An arginine projects from a helix of L-fucose mutarotase, a protein from Pseudomonadota, placing a positive charge among the aromatic side chains of the site studied here. This protein is our target, and the binder is a helical minibinder of 77 residues. All structures and binding outcomes below are computed, and none has been measured.

Target sequence: MLKGIDPLLTPELLMHLSAMGHGEWVAVVDANFTADYLSQGKPVVRLPGHSLERVCKAVLSVFPLAADVAQPVAFMRVCNSPEGHATEAQQAVIDLAVAEGLHPSHVESVERFAFYDKIKSASLLVQTGEGTAYGNAMFCKGVILF

Starting binder: GRSLEEVREFLRRFLGRELSDEEVRQFLELGEASPKAFVYDVVSERAAVARLSREESEELRREVREEFRELRRRLSQ

The predicted pose of the binder on its target:
């Protein structure tokens, strides 16, 4: 436990988040996601029993979002959904991004096969206990200016 | 080809919709790379569209897994 650090940020999770460079992506995925396959041998940190929203809140408490990327937040679009559709879990992630100062247009709804390709390039996967379908999100690391 | 048409019929059965040739090819490639990821994707779409309960989704997952295993066996002959 560290002063001012969300307790969900375990030593392992903090180590991986800190080691990531500018422009690298972390993927936060639901309980049923095939993380071992899609990680491509990259680290998978597991946080069972926690929702997508709760884990994303913890990550964003220390993880700066890229300002030089048009859409530094992404989620997997529900197939055949109307434009602008987001699940309840996805909307919670959008709300967290807005609280970080982003506009909703800075959050990308990515077609599912393109999303799988995007996850394969991620530097870190965090598998949650999220039980709803499409409970996945990705974040692009920015810089901290002093 | 035979693989493309078998996968199309499988997807039509479980997703309840018509799919484009490109979408069917993408599913075929996914299933060849990872049968588990194929099953995950099919169940996720069906569960969201049909608003399945947790129990119904798990039941569907078992069925899709078994049926896809059978399909893969047939296609490998």
């Amino acid at each position: 436990m560290l002063k001012g650090i969300d307790p969900l940020l375990t030593p392992e999770l903090l180590m991986h988040l800190s080691a990531m460079g500018h422009g690298e992506w972390v993927a936060v995925v639901d309980a049923n996601f095939t993380a071992d396959y899609l990680s491509q041998g990259k680290p998978v940190v597991r946080l069972p029993g926690h929702s997508l929203e709760r884990v994303c809140k913890a990550v964003l408490s220390v993880f700066p979002l890229a300002a030089d990327v048009a859409q530094p937040v992404a989620f997997m679009r529900v197939c055949n959904s109307p434009e602008g559709h987001a699940t309840e879990a996805q909307q919670a992630v959008i709300d967290l991004a807005v609280a970080e100062g982003l506009h909703p247009s800075h959050v990308e709804s990515v077609e599912r096969f393109a999303f799988y390709d995007k996850i394969k390039s991620a530097s870190l996967l965090v598998q949650t206990g999220e039980g709803t379908a499409y409970g996945n999100a990705m974040f692009c690391k920015g810089v901290i200016l002093f | 080809g035979r693989s493309l048409e078998e996968v199309r019929e499988f997807l039509r059965r479980f997703l309840g919709r018509e799919l484009s040739d490109e979408e069917v090819r993408q599913f075929l490639e996914l299933g060849e790379a990872s049968p588990k990821a194929f099953v995950y994707d099919v169940v996720s779409e069906r569960a969201a569209v049909a608003r399945l309960s947790r129990e119904e989704s798990e039941e569907l997952r078992r069925e899709v897994r078994e049926e896809f295993r059978e399909l893969r066996r047939r296609l490998s002959q």

That arginine is the target's Arg112. In the starting model it forms salt bridges with the binder's Glu23, Asp41 and Glu45. The binder's helix 2 lies against target Phe113, while helix 3 runs from target Tyr37 to Tyr134. Mutations always refer to the binder, and each variant is made from and compared with the baseline, the best design so far.

Q: Phe27 in binder helix 2 rests on the target's Arg112 and Phe113, and Arg61 in binder helix 4 touches target Asn32. Should F27N+R61Y be considered a downgrade from the baseline?

A: Yes, a predicted downgrade. Asn27 hydrogen-bonds to target Arg112 but leaves Phe113, and Tyr61 finds no steady partner. The hydrogen bond may not repay the lost aromatic packing, though either mutation could be responsible.

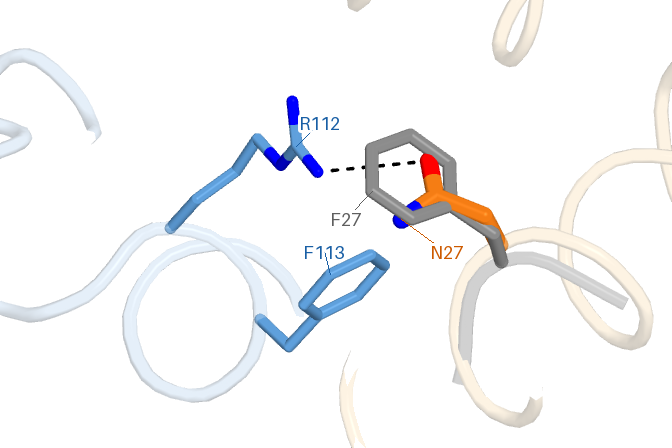
F27N beside target Arg112 and Phe113, with the old side chain in gray, the new one in orange and target residues in blue. Dashes in these pictures mark polar contacts in a single prediction; only those that persist from model to model count as bonds in the text.

Q: The binder's Glu23, in helix 2, pairs with target Arg112, and its Ala48, in helix 3, touches target Tyr134. Does E23D+A48Y leave binding intact?

A: Yes, and it is predicted to improve it, so this becomes the baseline. Asp23 gives up the salt bridge and sits near the target's like-charged Glu111. Tyr48, however, spreads across target Val78, Thr87 and Tyr134 and hydrogen-bonds to His85. The tyrosine looks the likelier source of the gain, but this variant does not separate the mutations.

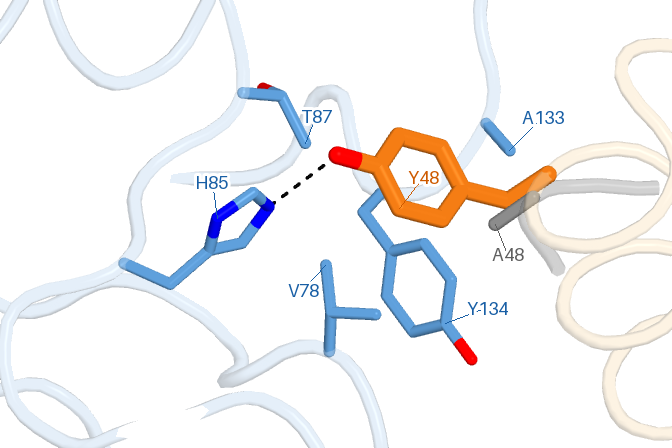
A48Y with target Val78, His85, Thr87, Ala133 and Tyr134.

Q: Binder Tyr48 now spans the target loops carrying Val78, His85, Thr87 and Tyr134. Is binding increased, decreased or unchanged by Y48V?

A: Decreased, by prediction. Val48 still touches target Val78 and Tyr134 but loses Thr87 and the bond to His85. A small hydrophobic group apparently cannot replace the ring's reach and its hydroxyl.

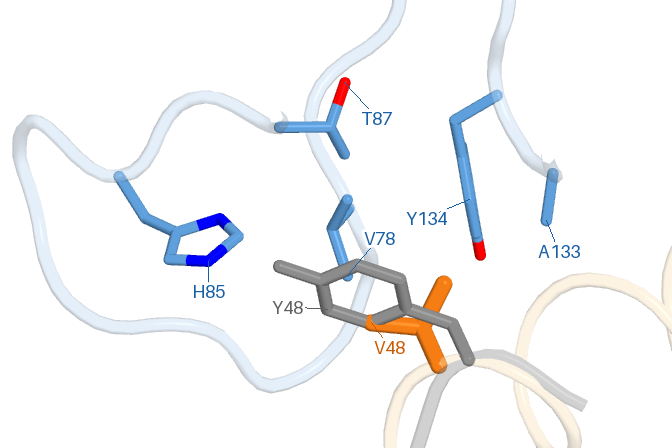
Y48V with target Val78, His85, Thr87 and Tyr134.

Q: Glu45 in binder helix 3 forms a salt bridge with target Arg112. Will the target be bound less tightly after E45R?

A: Yes, far less tightly in the model. Arg45 touches target Cys79 but brings a positive charge close to Arg112. Turning attraction into repulsion probably explains the loss.

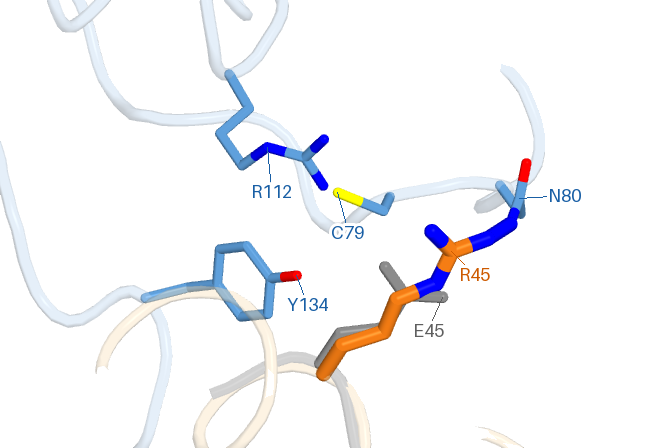
E45R with target Cys79, Asn80, Arg112 and Tyr134.

Q: Arg17, in a binder loop, lies near the target's Arg112, while Leu30 in binder helix 2 only grazes target Phe113 and Tyr116. Does R17E+L30M undermine what the baseline does well?

A: Yes, it is predicted to undermine it severely. The binder can no longer be placed reliably on the target. A negative charge near target Arg112 sounds favorable, and there are no trustworthy contacts to explain the result or divide the blame.

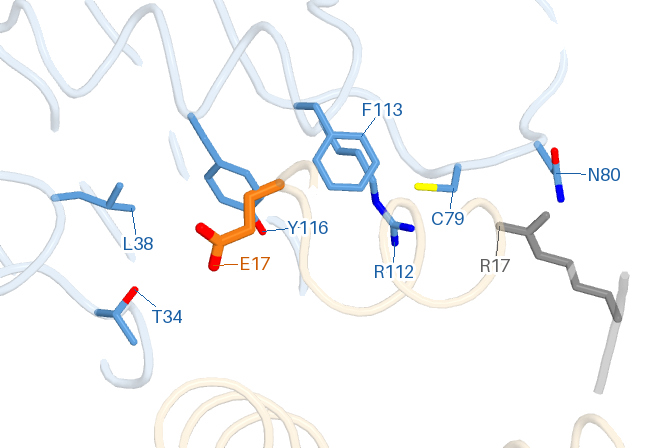
R17E, with the variant laid onto the earlier design's pose, shown with target residues including Cys79, Asn80 and Arg112.

Q: Binder Arg17 still sits close to the like charge of target Arg112. Does the binder bind better with R17D alone?

A: No, far worse by prediction, again without a dependable bound arrangement. An acid here is therefore enough to do the damage. Arg17 might support the binder's own structure or charge balance, but its target contacts offer no explanation.

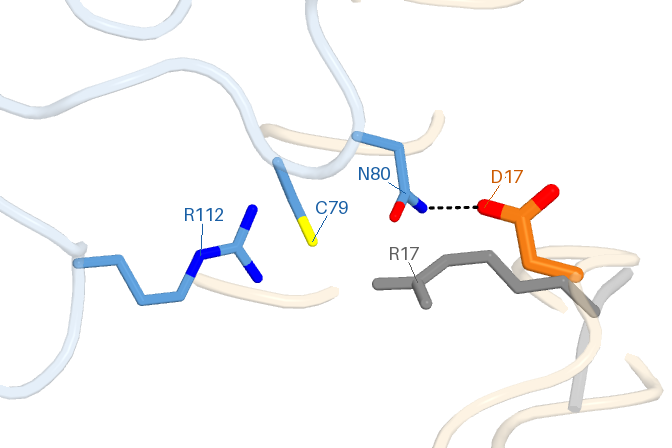
R17D with target Cys79, Asn80 and Arg112.

Q: In binder helix 3, Lys36 brushes target Thr34 and Glu45 pairs with target Arg112. Should we count K36T+E45F as a downgrade?

A: Yes, a large predicted downgrade. Thr36 settles against target Thr34, which binder Ala37 no longer touches, and Phe45 meets target Cys79. The binder's Leu30 and Tyr48 also gain packing. The salt bridge is gone, however, and as with E45R its loss is a plausible cause, although K36T may contribute.

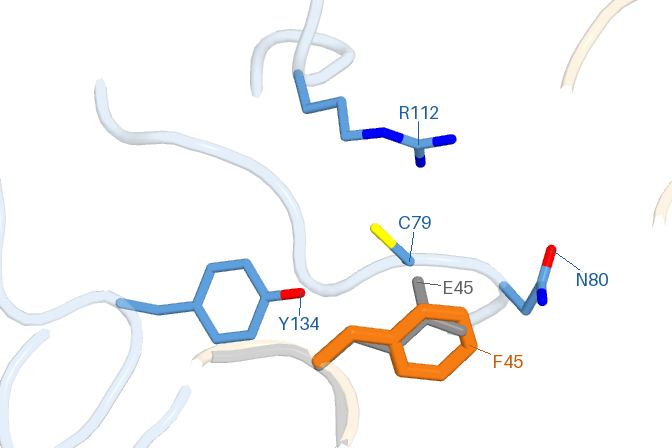
E45F with target Cys79, Asn80, Arg112 and Tyr134.

Q: Ala37 in binder helix 3 touches the target's Thr34 and Tyr37. Does A37L leave binding intact?

A: Yes, and predicted binding improves, so Leu37 joins the baseline. It keeps those contacts and extends to target Leu38 and Tyr116, while binder Leu30 also settles onto Tyr116. Leucine seems to fill a hydrophobic space that alanine leaves partly empty.

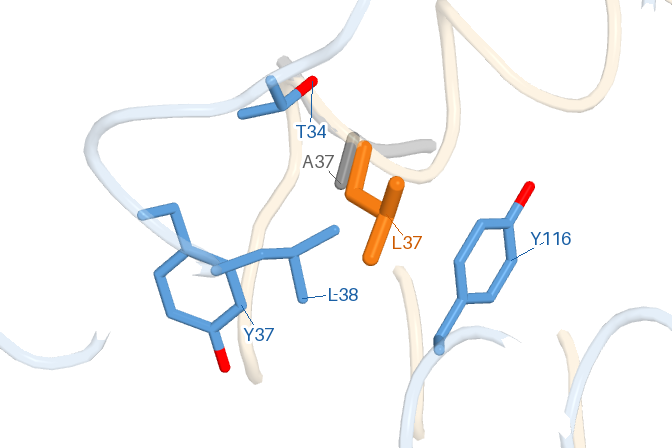
A37L with target Thr34, Tyr37, Leu38 and Tyr116.

Q: Binder Leu37 sits among the target's Thr34, Tyr37, Leu38 and Tyr116. How would you classify binding after L37V: increased, decreased or unchanged?

A: Greatly decreased in the prediction, which yields no convincing complex. Size alone cannot be the reason, since the smaller alanine is tolerated. Valine branches right beside the backbone, which may crowd the interface or destabilize the helix.

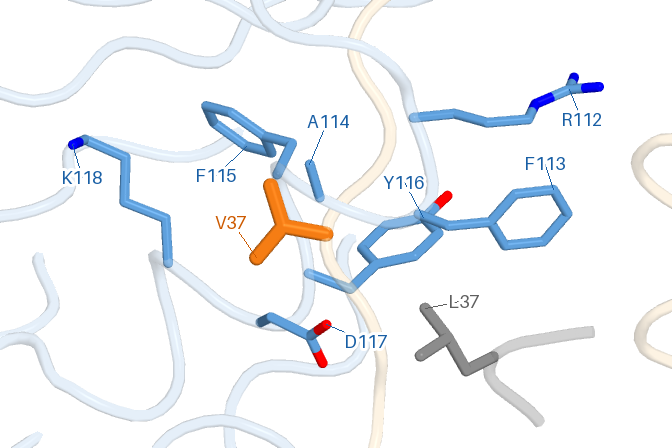
L37V, with the variant laid onto the earlier design's pose, shown with target residues Arg112 through Lys118.

Q: Binder Leu37 contacts target Thr34, Tyr37, Leu38 and Tyr116, while binder Tyr48 contacts target Val78, His85, Thr87 and Tyr134. Will the target be held less tightly after L37W+Y48H?

A: Yes, it is expected to be held far less tightly. Trp37 loses target Thr34 and Tyr37, His48 loses target Thr87 and the His85 hydrogen bond, and binder Ser44 leaves target Tyr134. Tryptophan may be too bulky and histidine too short, but their effects cannot be separated.

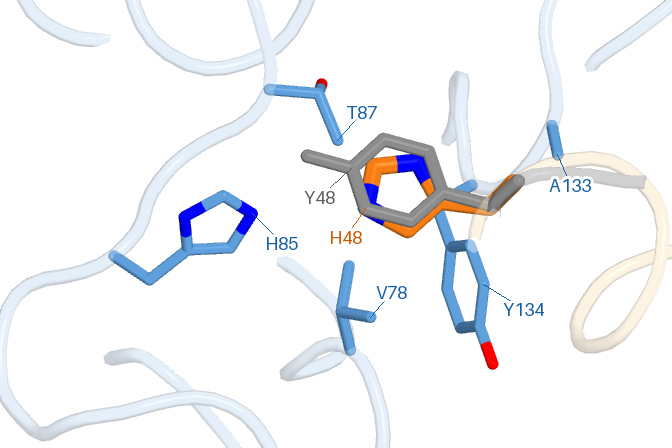
Y48H with target Val78, His85, Thr87 and Tyr134.

Q: Asp23 in binder helix 2 makes only glancing contact with target Phe113. Does D23F undermine the baseline's hold on the target?

A: Yes, the predicted hold is much weaker. Phe23 reaches target Cys79 and binder Glu45 gains a hydrogen bond to target Tyr134, but the binder's Phe27 and Leu30 come away from target Arg112 and Tyr116, respectively. The ring may win its new contact by shifting helix 2.

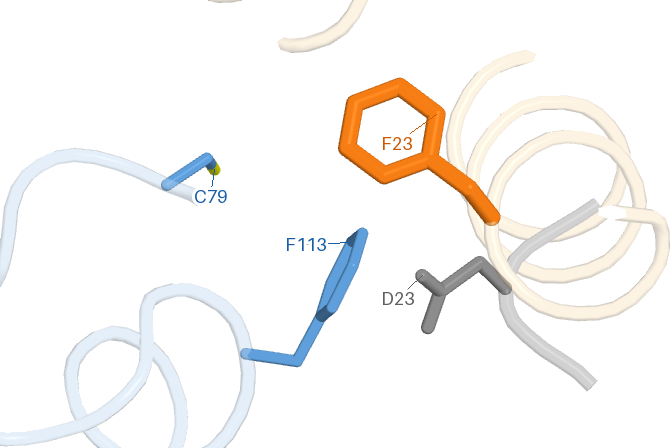
D23F with target Cys79 and Phe113.

Q: Ser34, in the binder loop before helix 3, lies against target Tyr37. Does the binder bind better with S34R?

A: No, the computed binding is far worse. Arg34 keeps that contact but approaches the target's positive Lys120. The binder's Leu30, Leu37 and Ser44 lose their respective contacts with target Tyr116, Thr34 and Tyr134, suggesting that repulsion or bulk disturbs the seating well beyond the loop.

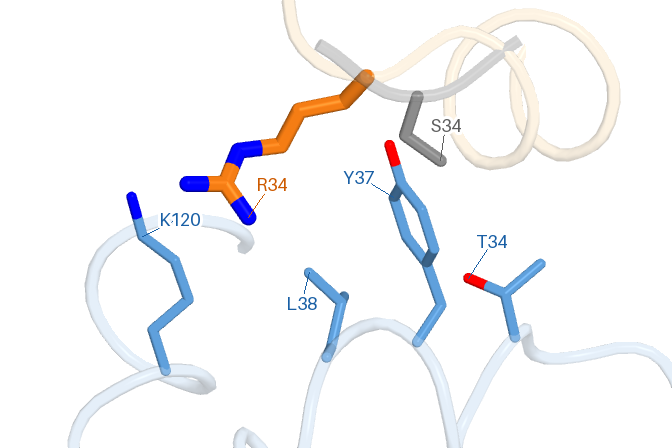
S34R with target Thr34, Tyr37, Leu38 and Lys120.

Q: Ser44 in binder helix 3 touches target Tyr134. Would S44M be a downgrade from the baseline?

A: No, a predicted upgrade, and it is carried forward. Met44 reaches the target's Met76 and Ala133 as well as Tyr134. Binder Tyr40 gains contact with target Tyr116, while binder Arg61 leaves target Asn32. The flexible, nonpolar methionine probably covers a hydrophobic patch beyond serine's reach.

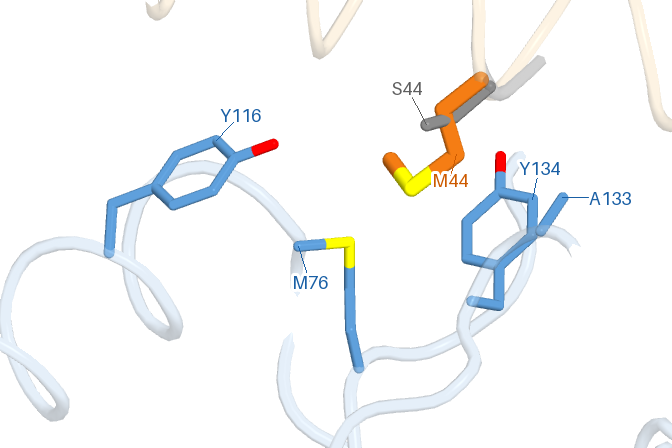
S44M with target Met76, Tyr116, Ala133 and Tyr134.

Q: In this baseline, binder Tyr48 rests on target Val78, Thr87, Ala133 and Tyr134 and hydrogen-bonds to His85. Does Y48K leave binding intact?

A: No, it greatly impairs predicted binding. Lys48 trades all those partners for target Cys79, and binder Met44 moves from target Met76 to Arg112. Lysine has length but no flat ring, and like valine and histidine it seems unable to reproduce tyrosine's fit.

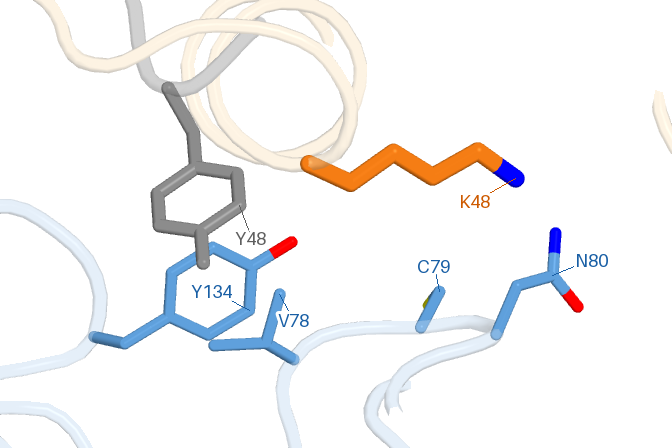
Y48K, with the old binder laid onto the new pose, shown with target Val78, Cys79, Asn80 and Tyr134.

Q: The binder's Asp41 and Glu45, a turn apart in helix 3, both pair with target Arg112, and Asp41 also touches and hydrogen-bonds to target Tyr116. Is binding increased, decreased or unchanged by D41Y+E45Q?

A: Sharply decreased, according to the model, which finds no reliable placement. Neutralizing both acids presumably leaves target Arg112 without its charge partners, and tyrosine may also be too large for position 41. Neither mutation is tested alone.

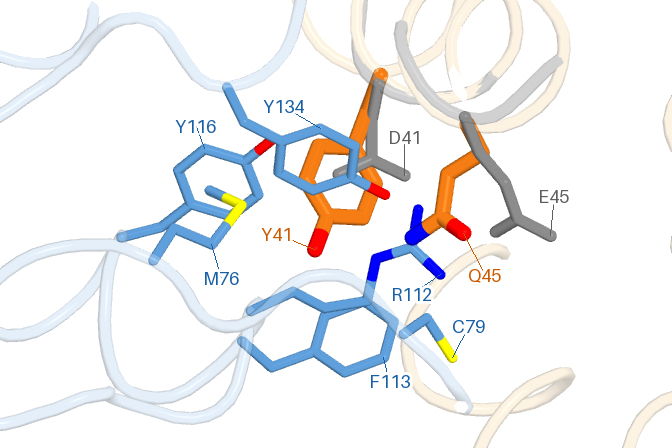
D41Y+E45Q, with the variant laid onto the earlier design's pose, shown with target residues including Arg112, Tyr116 and Tyr134.

Q: Binder Leu37 nestles against target Thr34, Tyr37, Leu38 and Tyr116, and binder Met44 against target Met76, Ala133 and Tyr134. Will the target be bound less tightly after L37E+M44W?

A: Yes, far less tightly by prediction, and the complex is too uncertain for its contacts to be read. Burying a charge at position 37 could be costly, as could forcing a rigid, bulky ring into position 44.

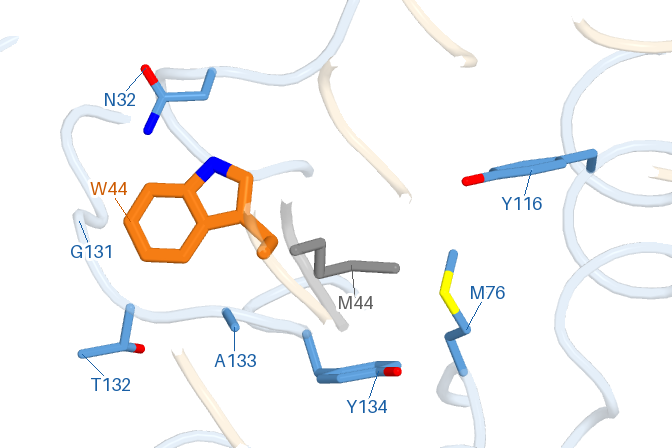
M44W with target residues including Met76, Tyr116, Ala133 and Tyr134.

Q: Leu30 in binder helix 2 leans on target Tyr116. Does L30K undermine what the baseline already achieves?

A: Yes, predicted binding weakens. Yet Lys30 touches the target's Phe113 and Tyr116 and forms a salt bridge with Asp117, so the contacts alone do not explain it. Stripping water from a charge beside aromatic rings may cost more than the bridge returns.

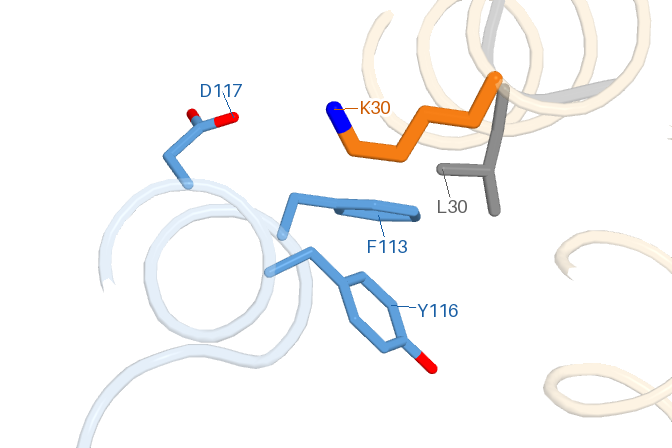
L30K with target Phe113, Tyr116 and Asp117.

Q: Binder Phe27, in helix 2, now rests on target Phe113. Does the binder bind better with F27M?

A: No, about the same in the prediction, so the baseline keeps Phe27. Met27 holds the same contact, the binder's Asp23 and Leu30 also meet target Phe113, and binder Asp41 packs against target Arg112. Position 27 seems to need nonpolar surface more than a ring as such.

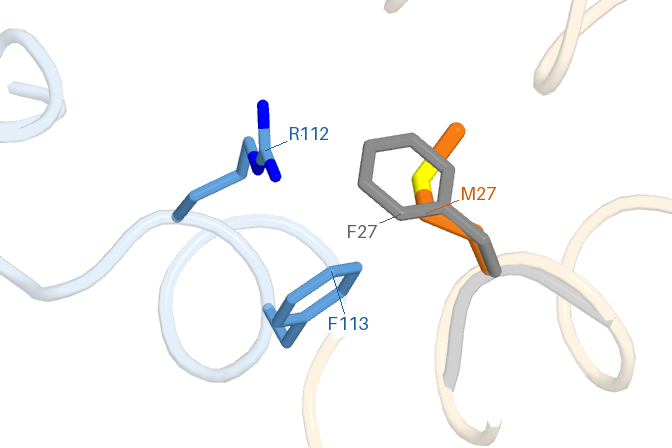
F27M with target Arg112 and Phe113.

Q: Gln26 in binder helix 2 also lies against target Phe113. Should Q26I be considered a downgrade?

A: Yes, a large one by prediction. Ile26 still touches target Phe113 and binder Arg61 regains target Asn32, but binder Leu30 loses target Tyr116. The branched side chain may nudge helix 2, although these modest changes hardly account for so large a drop.

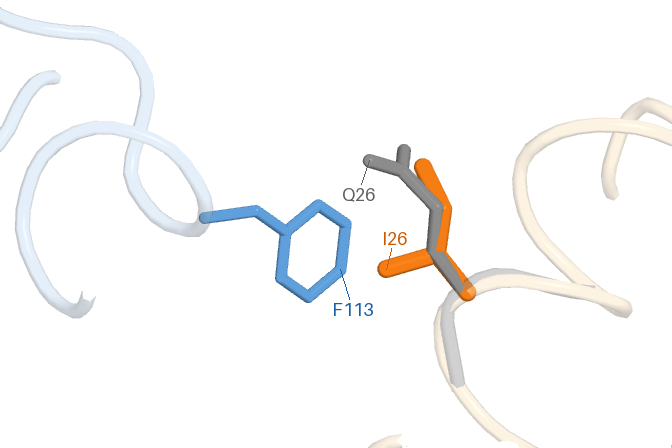
Q26I with target Phe113.

The best design overall carries E23D+A37L+S44M+A48Y. It has a confidently modelled interface and is predicted to bind far better than the starting binder.

Final binder: GRSLEEVREFLRRFLGRELSDEDVRQFLELGEASPKLFVYDVVMERAYVARLSREESEELRREVREEFRELRRRLSQ

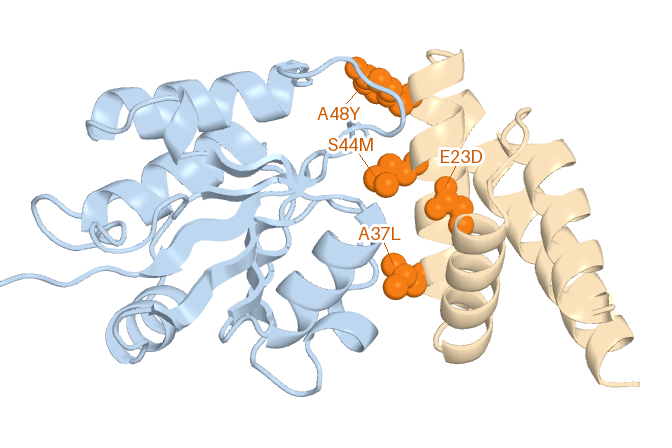
The whole final complex, with the target in pale blue, the binder in pale orange and the side chains that differ from the start as orange spheres.

The predictions favor a binder whose helix 3 carries most of the interface, combining acids for the target's Arg112 with closely fitted side chains around them. Binder Asp41 and Glu45 supply the charge. Leucine at 37 suits the space by target Tyr37, Leu38 and Tyr116, methionine at 44 reaches target Met76, Ala133 and Tyr134, and tyrosine at 48 covers target Val78 and Thr87 while bonding to His85. Binder Tyr40 hydrogen-bonds to target Asp30 and Asn136 in both the starting and final designs, though no variant tests it.

Alongside that helix, the models favor keeping the binder's Gln26, phenylalanine or methionine at 27, and Leu30 against the target's Phe113 and Tyr116. They disfavor replacing binder Glu45 or Tyr48, and placing valine at 37, isoleucine at 26, phenylalanine at 23 or a positive charge at 30 or 34. They also favor keeping binder Arg17 over an acid, however inviting the target's nearby arginine makes that swap appear.